# Fitting an antibody to a helical patch on a DNA-binding protein

The surface this antibody covered was mostly helical, a mix of hydrophobic side chains and glutamates with a few loop residues alongside. It belonged to a Bacteroidales DNA-binding protein encoded in a cluster with a Type I restriction-modification system.

Target sequence: MNGNVWMSDFEIAELFGVTFAAVSSNIKSIFKTGVLKECSVSRYIRLENGNRADVYNLEMITALAFRLNSLPASTFREWLIKRAATATPPIILQVGRDSFLC

Starting antibody Fv: VH: QVQLVQSGAEVKKPGASVKVSCKASGYTFDLPGMNWVRQATGQGLEWMGWMSPLGGKTGYAQKFQGRVTMTRNTSISTAYMELSSLRSEDTAVYYCARGSPESFVSLFGAMGVWGQGTTVTVSS VL: QSVLTQPPSVSAAPGQKVTISCSGSSSNSDIFSVYWYQQLPGTAPKLLIYSMSNRPSGIPDRFSGSKSGTSATLGITGLQTGDEADYYCGTRLASGGYILVFGGGTKLTVL

Structure prediction before any mutation:
Amino acid sequence: MNGNVWMSDFEIAELFGVTFAAVSSNIKSIFKTGVLKECSVSRYIRLENGNRADVYNLEMITALAFRLNSLPASTFREWLIKRAATATPPIILQVGRDSFLC
Amino acid sequence: QVQLVQSGAEVKKPGASVKVSCKASGYTFDLPGMNWVRQATGQGLEWMGWMSPLGGKTGYAQKFQGRVTMTRNTSISTAYMELSSLRSEDTAVYYCARGSPESFVSLFGAMGVWGQGTTVTVSS
Amino acid sequence: QSVLTQPPSVSAAPGQKVTISCSGSSSNSDIFSVYWYQQLPGTAPKLLIYSMSNRPSGIPDRFSGSKSGTSATLGITGLQTGDEADYYCGTRLASGGYILVFGGGTKLTVL
Repeated sequence: MNGNVWMSDFEIAELFGVTFAAVSSNIKSIFKTGVLKECSVSRYIRLENGNRADVYNLEMITALAFRLNSLPASTFREWLIKRAATATPPIILQVGRDSFLC
Repeated sequence: QVQLVQSGAEVKKPGASVKVSCKASGYTFDLPGMNWVRQATGQGLEWMGWMSPLGGKTGYAQKFQGRVTMTRNTSISTAYMELSSLRSEDTAVYYCARGSPESFVSLFGAMGVWGQGTTVTVSS
Repeated sequence: QSVLTQPPSVSAAPGQKVTISCSGSSSNSDIFSVYWYQQLPGTAPKLLIYSMSNRPSGIPDRFSGSKSGTSATLGITGLQTGDEADYYCGTRLASGGYILVFGGGTKLTVL
């Protein structure tokens, strides 16, 4: 998985094999709870056809994988967990304050 | 280079089982799912099912539920498809195919890398 | 019965353009992406178009894909005799399970 992944809600629905409505409603729910800040995980871009779209980063895609009920989402979660569990030496995370200040 | 190399042709009698192997190389055998697709002579492509190499989770086409088992051996990067209670209608070329490496969006939805095919003939 | 419907055959002369349609049923309003595969005689299928309109590396730009509603179209311009093949559309049904479907296939003859 590449670290600079940005995807529209339509692309996320394709990836996880779920409806656009399921992706859209879960994004709304995540933002309403304040778990992820919109400015930290989304951008507004221009598509090749000239139209505009919101796109979401890997953090939002990951959050959605844990909320969606599909075999692709389940496979994605398993892969993330295995990578975290097999990382050696111990995983040491530096936690910043940047997500609030955006 | 990403490759899928399948086991050789099989001839079986009705009622037997067949197990086709598909050895993956050139990538990490974990995230891209492995599909199995068959094609009878002169017919279209028929999706049989999908298997996750990492956790072994499967999804089978309803037509094959109860007769197909898809497994893997991750230590040798090999997927397997076993079809039981064979009938003459199961005579076909069987392909393994994995998700596309072209973009993250198509990781699970496309079949971008295909094996060479394994001919299974079921005859009395 | 197929979820995706393709014409059984199409034909055109070298240098011409041809289109191949792939139509979904009314129950597939959640089909998001259609993929196209080319199968040359005696070979495994090859991914030709992914995610409706994108070409994998090595696929010439005379191959194109588009979508309108529940229909998808493969366009081939500048037809060559080497384009004579079977063409399949495929999609993933937007269900909780991982289910793929193919269209019945279209035989392209270059006359």

All structures and outcomes here came from computational prediction, and none was measured at the bench. Antibody residues carry H: or L: for the heavy or light chain, target residues have no prefix, and numbering runs sequentially along each chain. Every round made substitutions in the incumbent, the best design so far, and was judged against it.

## CDR-H3 and the surface around Leu15

Round 1 combined H:Pro32→Ser with H:Val105→Ala and ranked far lower than the starting design. The valine had rested against Met7, Glu11 and Glu14, while the proline had no consistent partner. Losing proline may have loosened CDR-H1, but the variant could not be placed reliably, so the cause remained open.

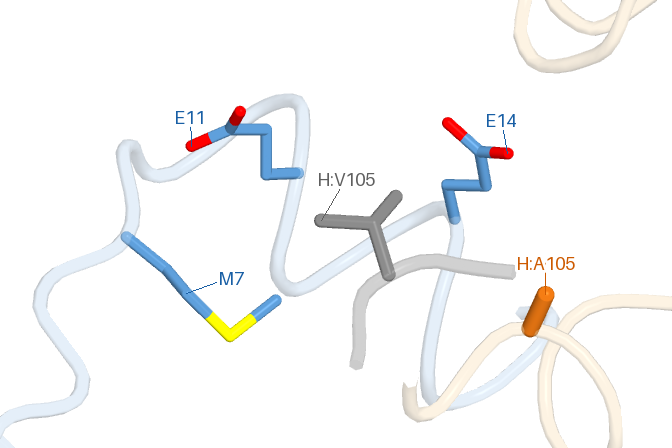
H:Val105→Ala laid onto the incumbent's pose near Met7, Glu11 and Glu14, with the old side chain gray, the new one orange and target residues blue. Here and below, any dashes link polar atoms that lie close in one sampled model; the text goes by what most predictions agree on, which may be fewer bonds.

In round 2, H:Phe104→Pro and L:Ala94→Lys together were expected to hurt. The phenylalanine had nestled among Met1, Val5, Met7, Leu15 and Phe76, whereas the alanine only grazed Gly17 and Thr19. The new contacts were uncertain, though proline would probably cover less of that hydrophobic patch.

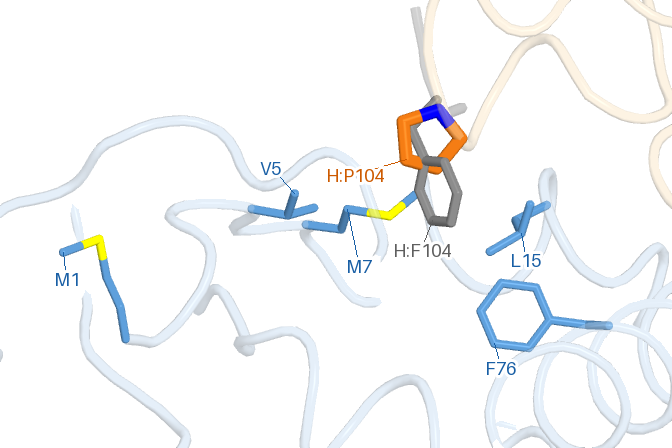
H:Phe104→Pro beside Met1, Val5, Met7, Leu15 and Phe76.

Round 3 tried H:Val105→Pro with L:Ser95→Asn, and the ranking hardly moved. Proline still touched Met7 and Glu11, trading the Glu14 contact for a backbone hydrogen bond to Leu15. Asparagine skimmed Gly17 just as serine had. The starting design remained the incumbent.

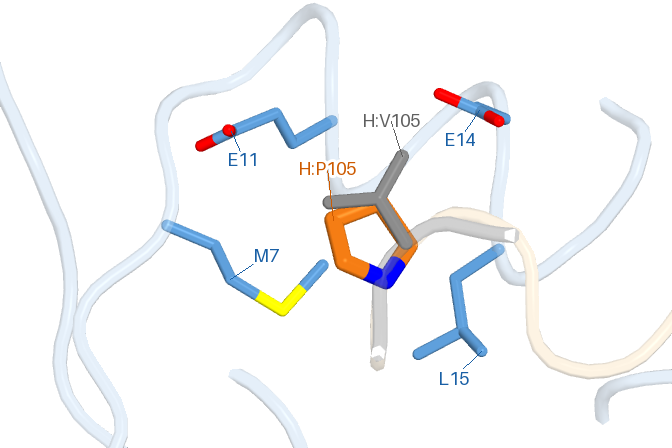
H:Val105→Pro with Met7, Glu11, Glu14 and Leu15.

## The flanks at Glu14 and Glu78

With L:Asp30→Tyr and L:Arg92→Ser, round 4 ranked lower. The aspartate had made no lasting contact, but the arginine had hydrogen-bonded to the Glu14 backbone and leaned on Gly17. Serine was probably too short to do the same, although no dependable structure emerged to show it.

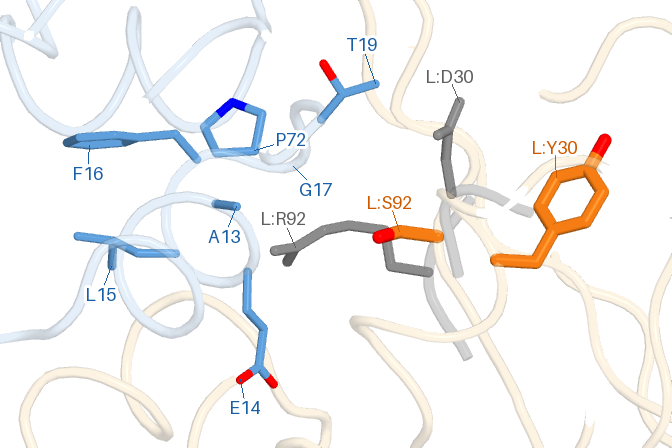
L:Arg92→Ser and L:Asp30→Tyr, with target residues including Glu14, Gly17 and Thr19.

Round 5, H:Lys57→Tyr plus L:Ser95→His, was expected to hurt badly. The lysine had lain against Leu71, hydrogen-bonded to Ser74 and formed a salt bridge with Glu78, while the serine merely brushed Gly17. The variant's placement was unclear, but losing the positive charge opposite Glu78 was a plausible cost.

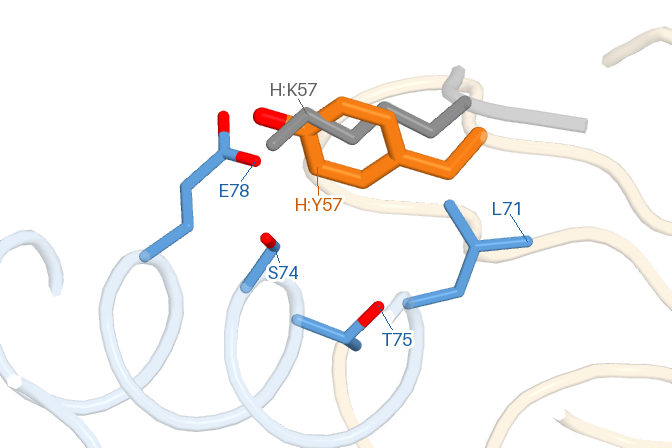
H:Lys57→Tyr near Leu71, Ser74, Thr75 and Glu78.

Round 6 brought together H:Lys57→Arg, H:Phe104→Leu, L:Ser33→Lys and L:Arg92→Leu, and ranked much lower. All four original residues had touched the target, L:Ser33 through a hydrogen bond to Glu14. With so much altered and no trustworthy model of the complex, no single substitution could be blamed.

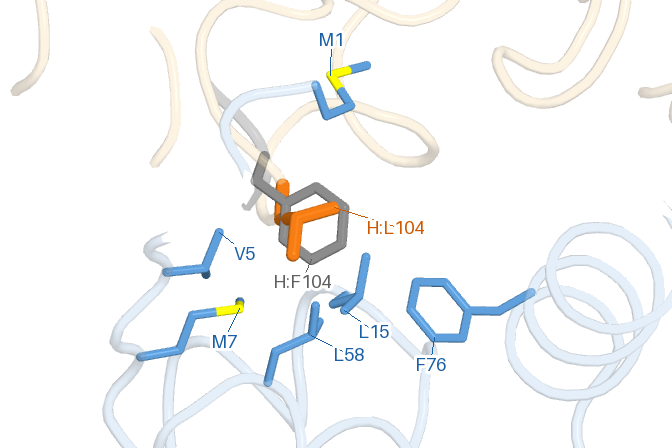
H:Phe104→Leu among Met1, Val5, Met7, Leu15, Leu58 and Phe76.

H:Ser52→Tyr, L:Phe32→His, L:Arg92→Gly and L:Gly96→Ala made up round 7, which ranked lower. L:Phe32 had covered Phe10, Val18 and Thr19, L:Gly96 had shared a backbone hydrogen bond with Leu71, and H:Ser52 had sat just within reach of Thr75 and Glu78. The new arrangement was unresolved; a more polar ring or the missing arginine could each have contributed.

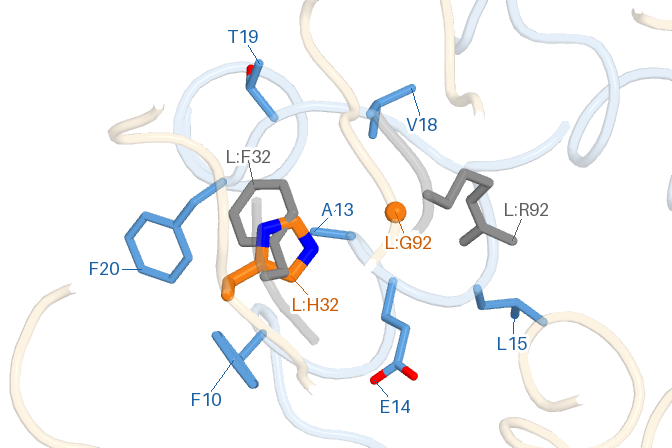
L:Phe32→His and L:Arg92→Gly, with Phe10, Glu14, Val18 and Thr19 among the residues drawn.

Round 8 paired H:Ser52→Ala with H:Val105→Pro and was expected to hurt. No convincing placement was found. Since the same proline had been tolerated in round 3, suspicion fell on the lost serine hydroxyl, though its faint contacts with Thr75 and Glu78 did not explain the drop.

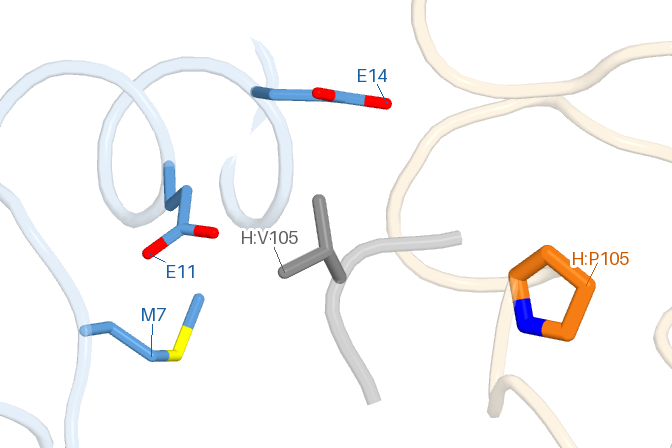
H:Val105→Pro overlaid on the incumbent's pose beside Met7, Glu11 and Glu14.

In round 9, H:Asp30→Lys, H:Leu31→Ile, L:Arg92→Gln and L:Tyr98→Phe gave a lower-ranked design. H:Asp30 had hydrogen-bonded to Trp79, H:Leu31 had pressed against that same residue, and L:Tyr98 had met Leu71 and Pro72. A lysine side chain cannot accept a hydrogen bond from tryptophan, which offered one possible reason, but the variant's geometry was in doubt.

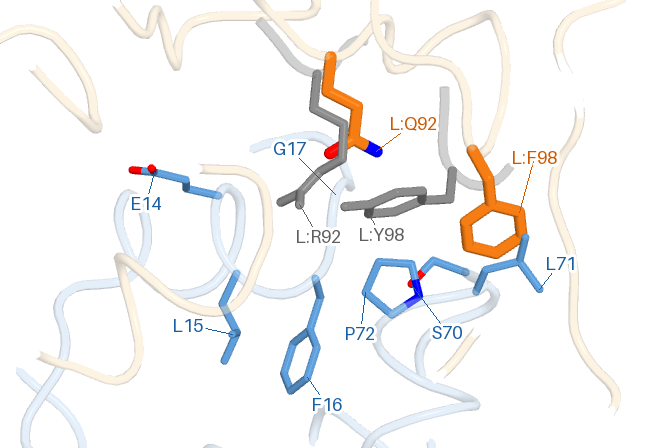
L:Arg92→Gln and L:Tyr98→Phe laid onto the incumbent's pose near Glu14, Gly17, Leu71 and Pro72.

Round 10 introduced L:Asp30→Glu, L:Tyr35→Phe, L:Gly96→Leu and L:Tyr98→His, and ranked far below the incumbent. Phenylalanine lacked the hydroxyl through which L:Tyr35 had bonded to Glu14, and leucine may have disturbed the glycine's backbone bond to Leu71. Without a reliable structure, both explanations stayed tentative.

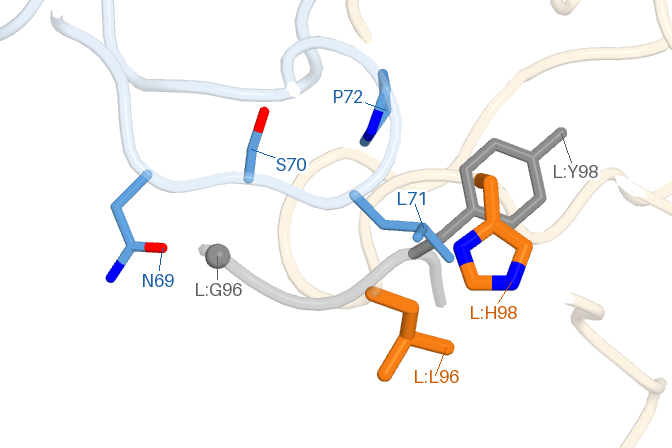
L:Tyr98→His and L:Gly96→Leu next to Asn69, Ser70, Leu71 and Pro72.

The substitutions of round 11, L:Tyr35→Glu and L:Arg92→Thr, were expected to hurt. Both replaced hydrogen-bond donors to Glu14, and the new glutamate may have repelled it, though the complex could not be modelled with confidence. The starting design stayed in place.

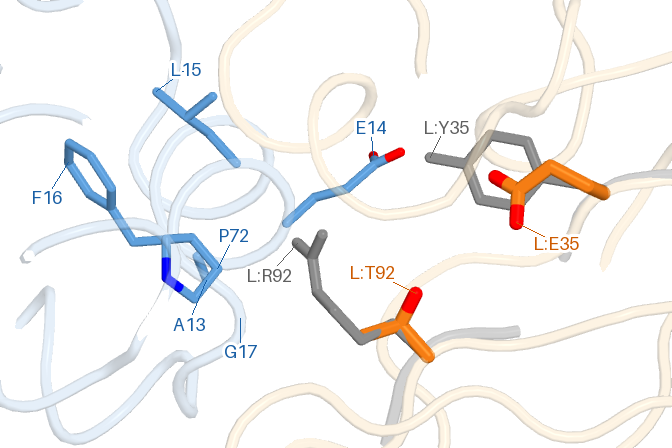
L:Arg92→Thr and L:Tyr35→Glu superimposed on the incumbent's pose around Glu14, Leu15, Gly17 and Pro72.

## From Thr75 across to Leu15

Round 12 combined H:Gly33→Phe with L:Tyr98→Phe and ranked higher. Where glycine had offered no stable contact, the new ring lay against Thr75. L:Phe98 kept Pro72 and exchanged Leu71 for Gly17.

The antibody also shifted on the target. H:Leu31 reached Thr75 and Phe76, and L:Ile31 reached Val18, while H:Trp50 left Thr75 and H:Lys57 lost its Ser74 hydrogen bond and its packing against Glu78. Filling the space over Thr75 was a plausible source of the gain, though neither substitution was tested alone. Both passed into the new incumbent.

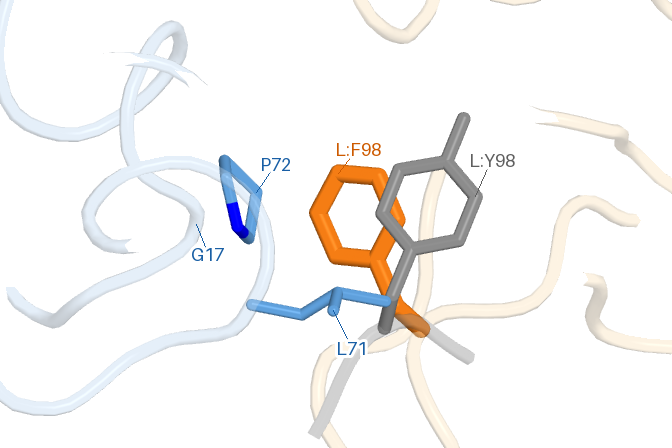
L:Tyr98→Phe with Gly17, Leu71 and Pro72.

In round 13, H:Phe104→Leu, H:Val105→Ala, L:Met52→Asn and L:Phe98→Tyr were together expected to help. H:Phe104 had by then been touching Val5, Met7, Leu15, Leu58 and Phe76; leucine settled on Met1, Met7 and Leu15. Alanine kept only Glu11 from the valine's packing partners but formed a backbone hydrogen bond with Leu15. L:Asn52 largely gave up the methionine's contact with Phe10, and the restored L:Tyr98 moved from Gly17 and Pro72 to Leu71.

Elsewhere, H:Ser106 gained a hydrogen bond to Glu14 and H:Leu54 a backbone one to Lys82, while H:Leu107 left Leu15. Smaller side chains may have let CDR-H3 exchange some packing for polar contacts. All four substitutions were carried forward, including two that had appeared in much lower-ranked company in rounds 1 and 6.

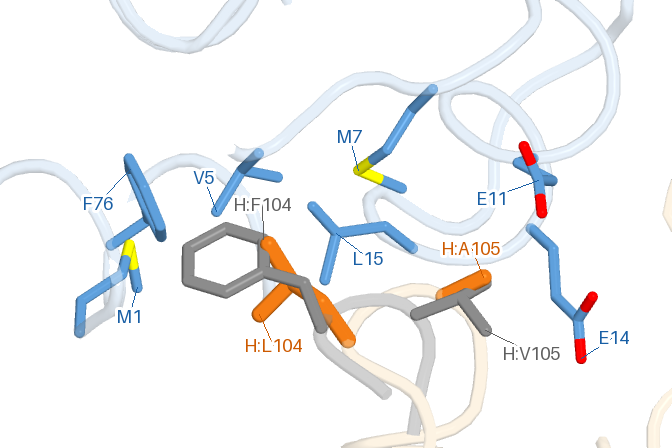
H:Phe104→Leu and H:Val105→Ala, with target residues including Met1, Met7, Glu11 and Leu15.

H:Phe33→Tyr and H:Gly55→Asn followed in round 14, and the design ranked higher. The phenylalanine had touched Leu71 and Thr75; tyrosine stayed on Thr75 and added a hydrogen bond to it. Glycine had scarcely reached Glu78 and Lys82, whereas asparagine lay against Glu78 and hydrogen-bonded to it. These polar matches apparently outweighed the loss of contact between L:Ile31 and Val18 and between L:Tyr98 and Leu71. This variant became the incumbent.

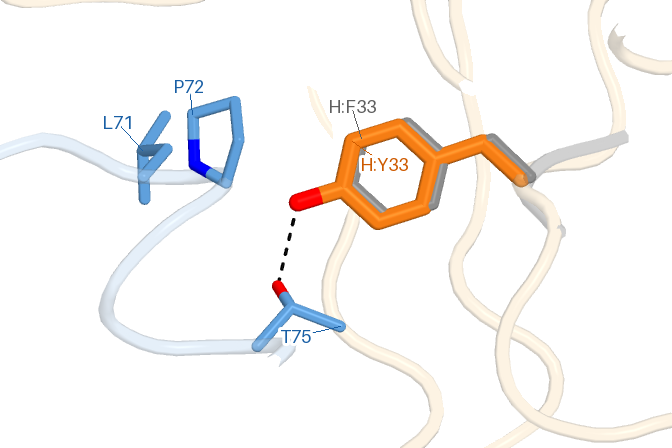
H:Phe33→Tyr beside Leu71, Pro72 and Thr75.

## Around Pro72 and Trp79

Round 15 applied H:Asp30→Ser, H:Asn55→Ser, L:Ser33→Thr and L:Arg92→Ser, a set expected to hurt considerably. The two heavy-chain residues had hydrogen-bonded to Trp79 and Glu78 respectively, while L:Ser33 had touched Glu14 and L:Arg92 had come to rest on Pro72. The three new serines may have fallen short of those partners, but the predicted complex was too uncertain to tell.

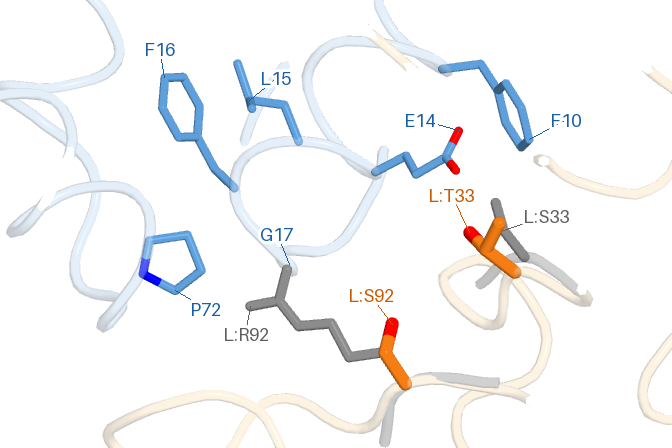
L:Arg92→Ser and L:Ser33→Thr laid onto the incumbent's pose near Phe10, Glu14, Gly17 and Pro72.

With H:Phe108→Met and L:Gly97→Trp, round 16 ranked far lower. The phenylalanine had spanned Leu15 and Pro72, but methionine reached only Leu15. Tryptophan made fuller contact with Leu71 than glycine had, and L:Gly96 gained a backbone hydrogen bond to Gly17. However, the bonds from H:Ala105 to Leu15 and H:Ser106 to Glu14 disappeared, suggesting that the light-chain gains could not offset a poorly seated CDR-H3.

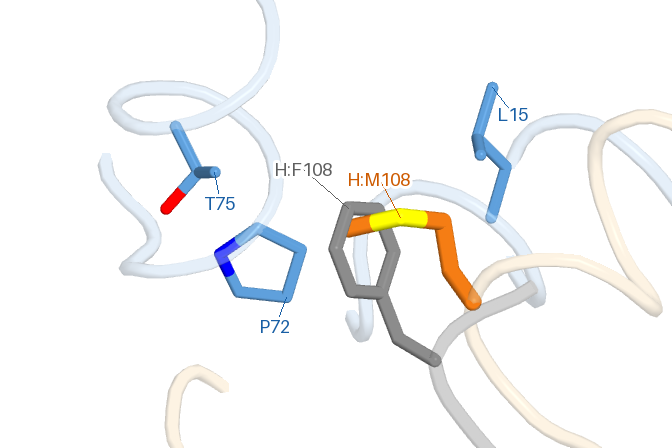
H:Phe108→Met with Leu15, Pro72 and Thr75.

Round 17 tested H:Tyr33→Leu with H:Leu54→Ile and ranked below the incumbent. H:Leu33 touched Leu71 and Thr75 but lacked the tyrosine's hydrogen bond. H:Ile54 kept Glu78, Trp79 and Lys82 and added Thr75, and H:Asp30 gained a salt bridge with Lys82. The CDR-H3 hydrogen bonds to Leu15 and Glu14 were again lost, so the broader packing seemed a poor trade.

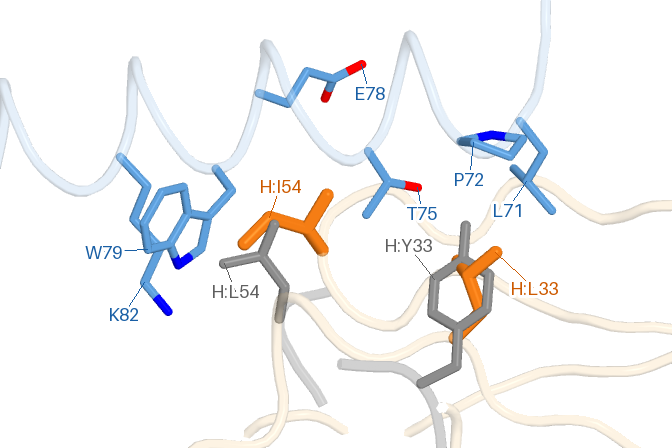
H:Leu54→Ile and H:Tyr33→Leu near Leu71, Thr75, Glu78, Trp79 and Lys82.

## The interface as a whole

The best design was the one from round 14, which ranked far higher than the start and had a confidently predicted interface. It differed from the start by H:Gly33→Tyr, H:Gly55→Asn, H:Phe104→Leu, H:Val105→Ala and L:Met52→Asn.

Its sequence: VH: QVQLVQSGAEVKKPGASVKVSCKASGYTFDLPYMNWVRQATGQGLEWMGWMSPLNGKTGYAQKFQGRVTMTRNTSISTAYMELSSLRSEDTAVYYCARGSPESLASLFGAMGVWGQGTTVTVSS VL: QSVLTQPPSVSAAPGQKVTISCSGSSSNSDIFSVYWYQQLPGTAPKLLIYSNSNRPSGIPDRFSGSKSGTSATLGITGLQTGDEADYYCGTRLASGGYILVFGGGTKLTVL

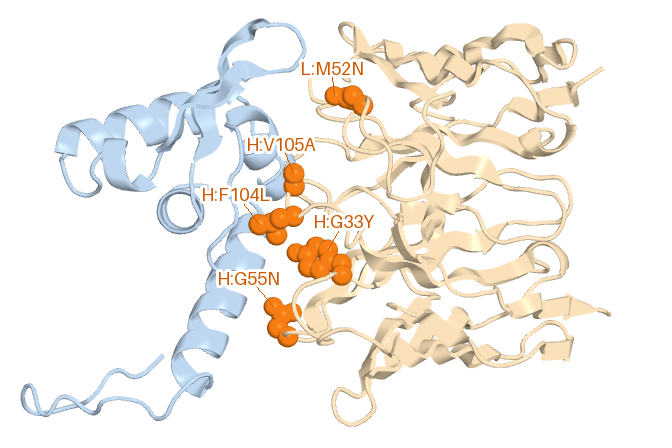
The whole final complex, with the target pale blue, the antibody pale orange and side chains that differ from the start as orange spheres.

Because substitutions always came in groups, preferences at single positions remained inferences. Along the helix from Thr75 to Lys82, the predictions favored hydrophobic cover from H:Leu31 and H:Leu54, interspersed with polar partners: a hydroxyl-bearing ring at H:33 for Thr75, an amide at H:55 for Glu78 and a hydrogen-bond acceptor at H:30 for Trp79.

Around Leu15, they favored a hydrophobic side chain at H:104, a small residue at H:105 with its backbone bonded to the target, and an aromatic ring at H:108 reaching across to Pro72. Glu14 was best served by the hydroxyls of H:Ser106, L:Tyr35 and L:Ser51, with little L:Ser33 alongside. Arginine was the safest choice at L:92, since every variant that replaced it ranked lower.

The predictions argued against removing hydroxyls or adding negative charge near Glu14, putting proline at H:104, enlarging the glycines at L:96 and L:97, and gaining packing elsewhere at the expense of the CDR-H3 hydrogen bonds to Glu14 and Leu15.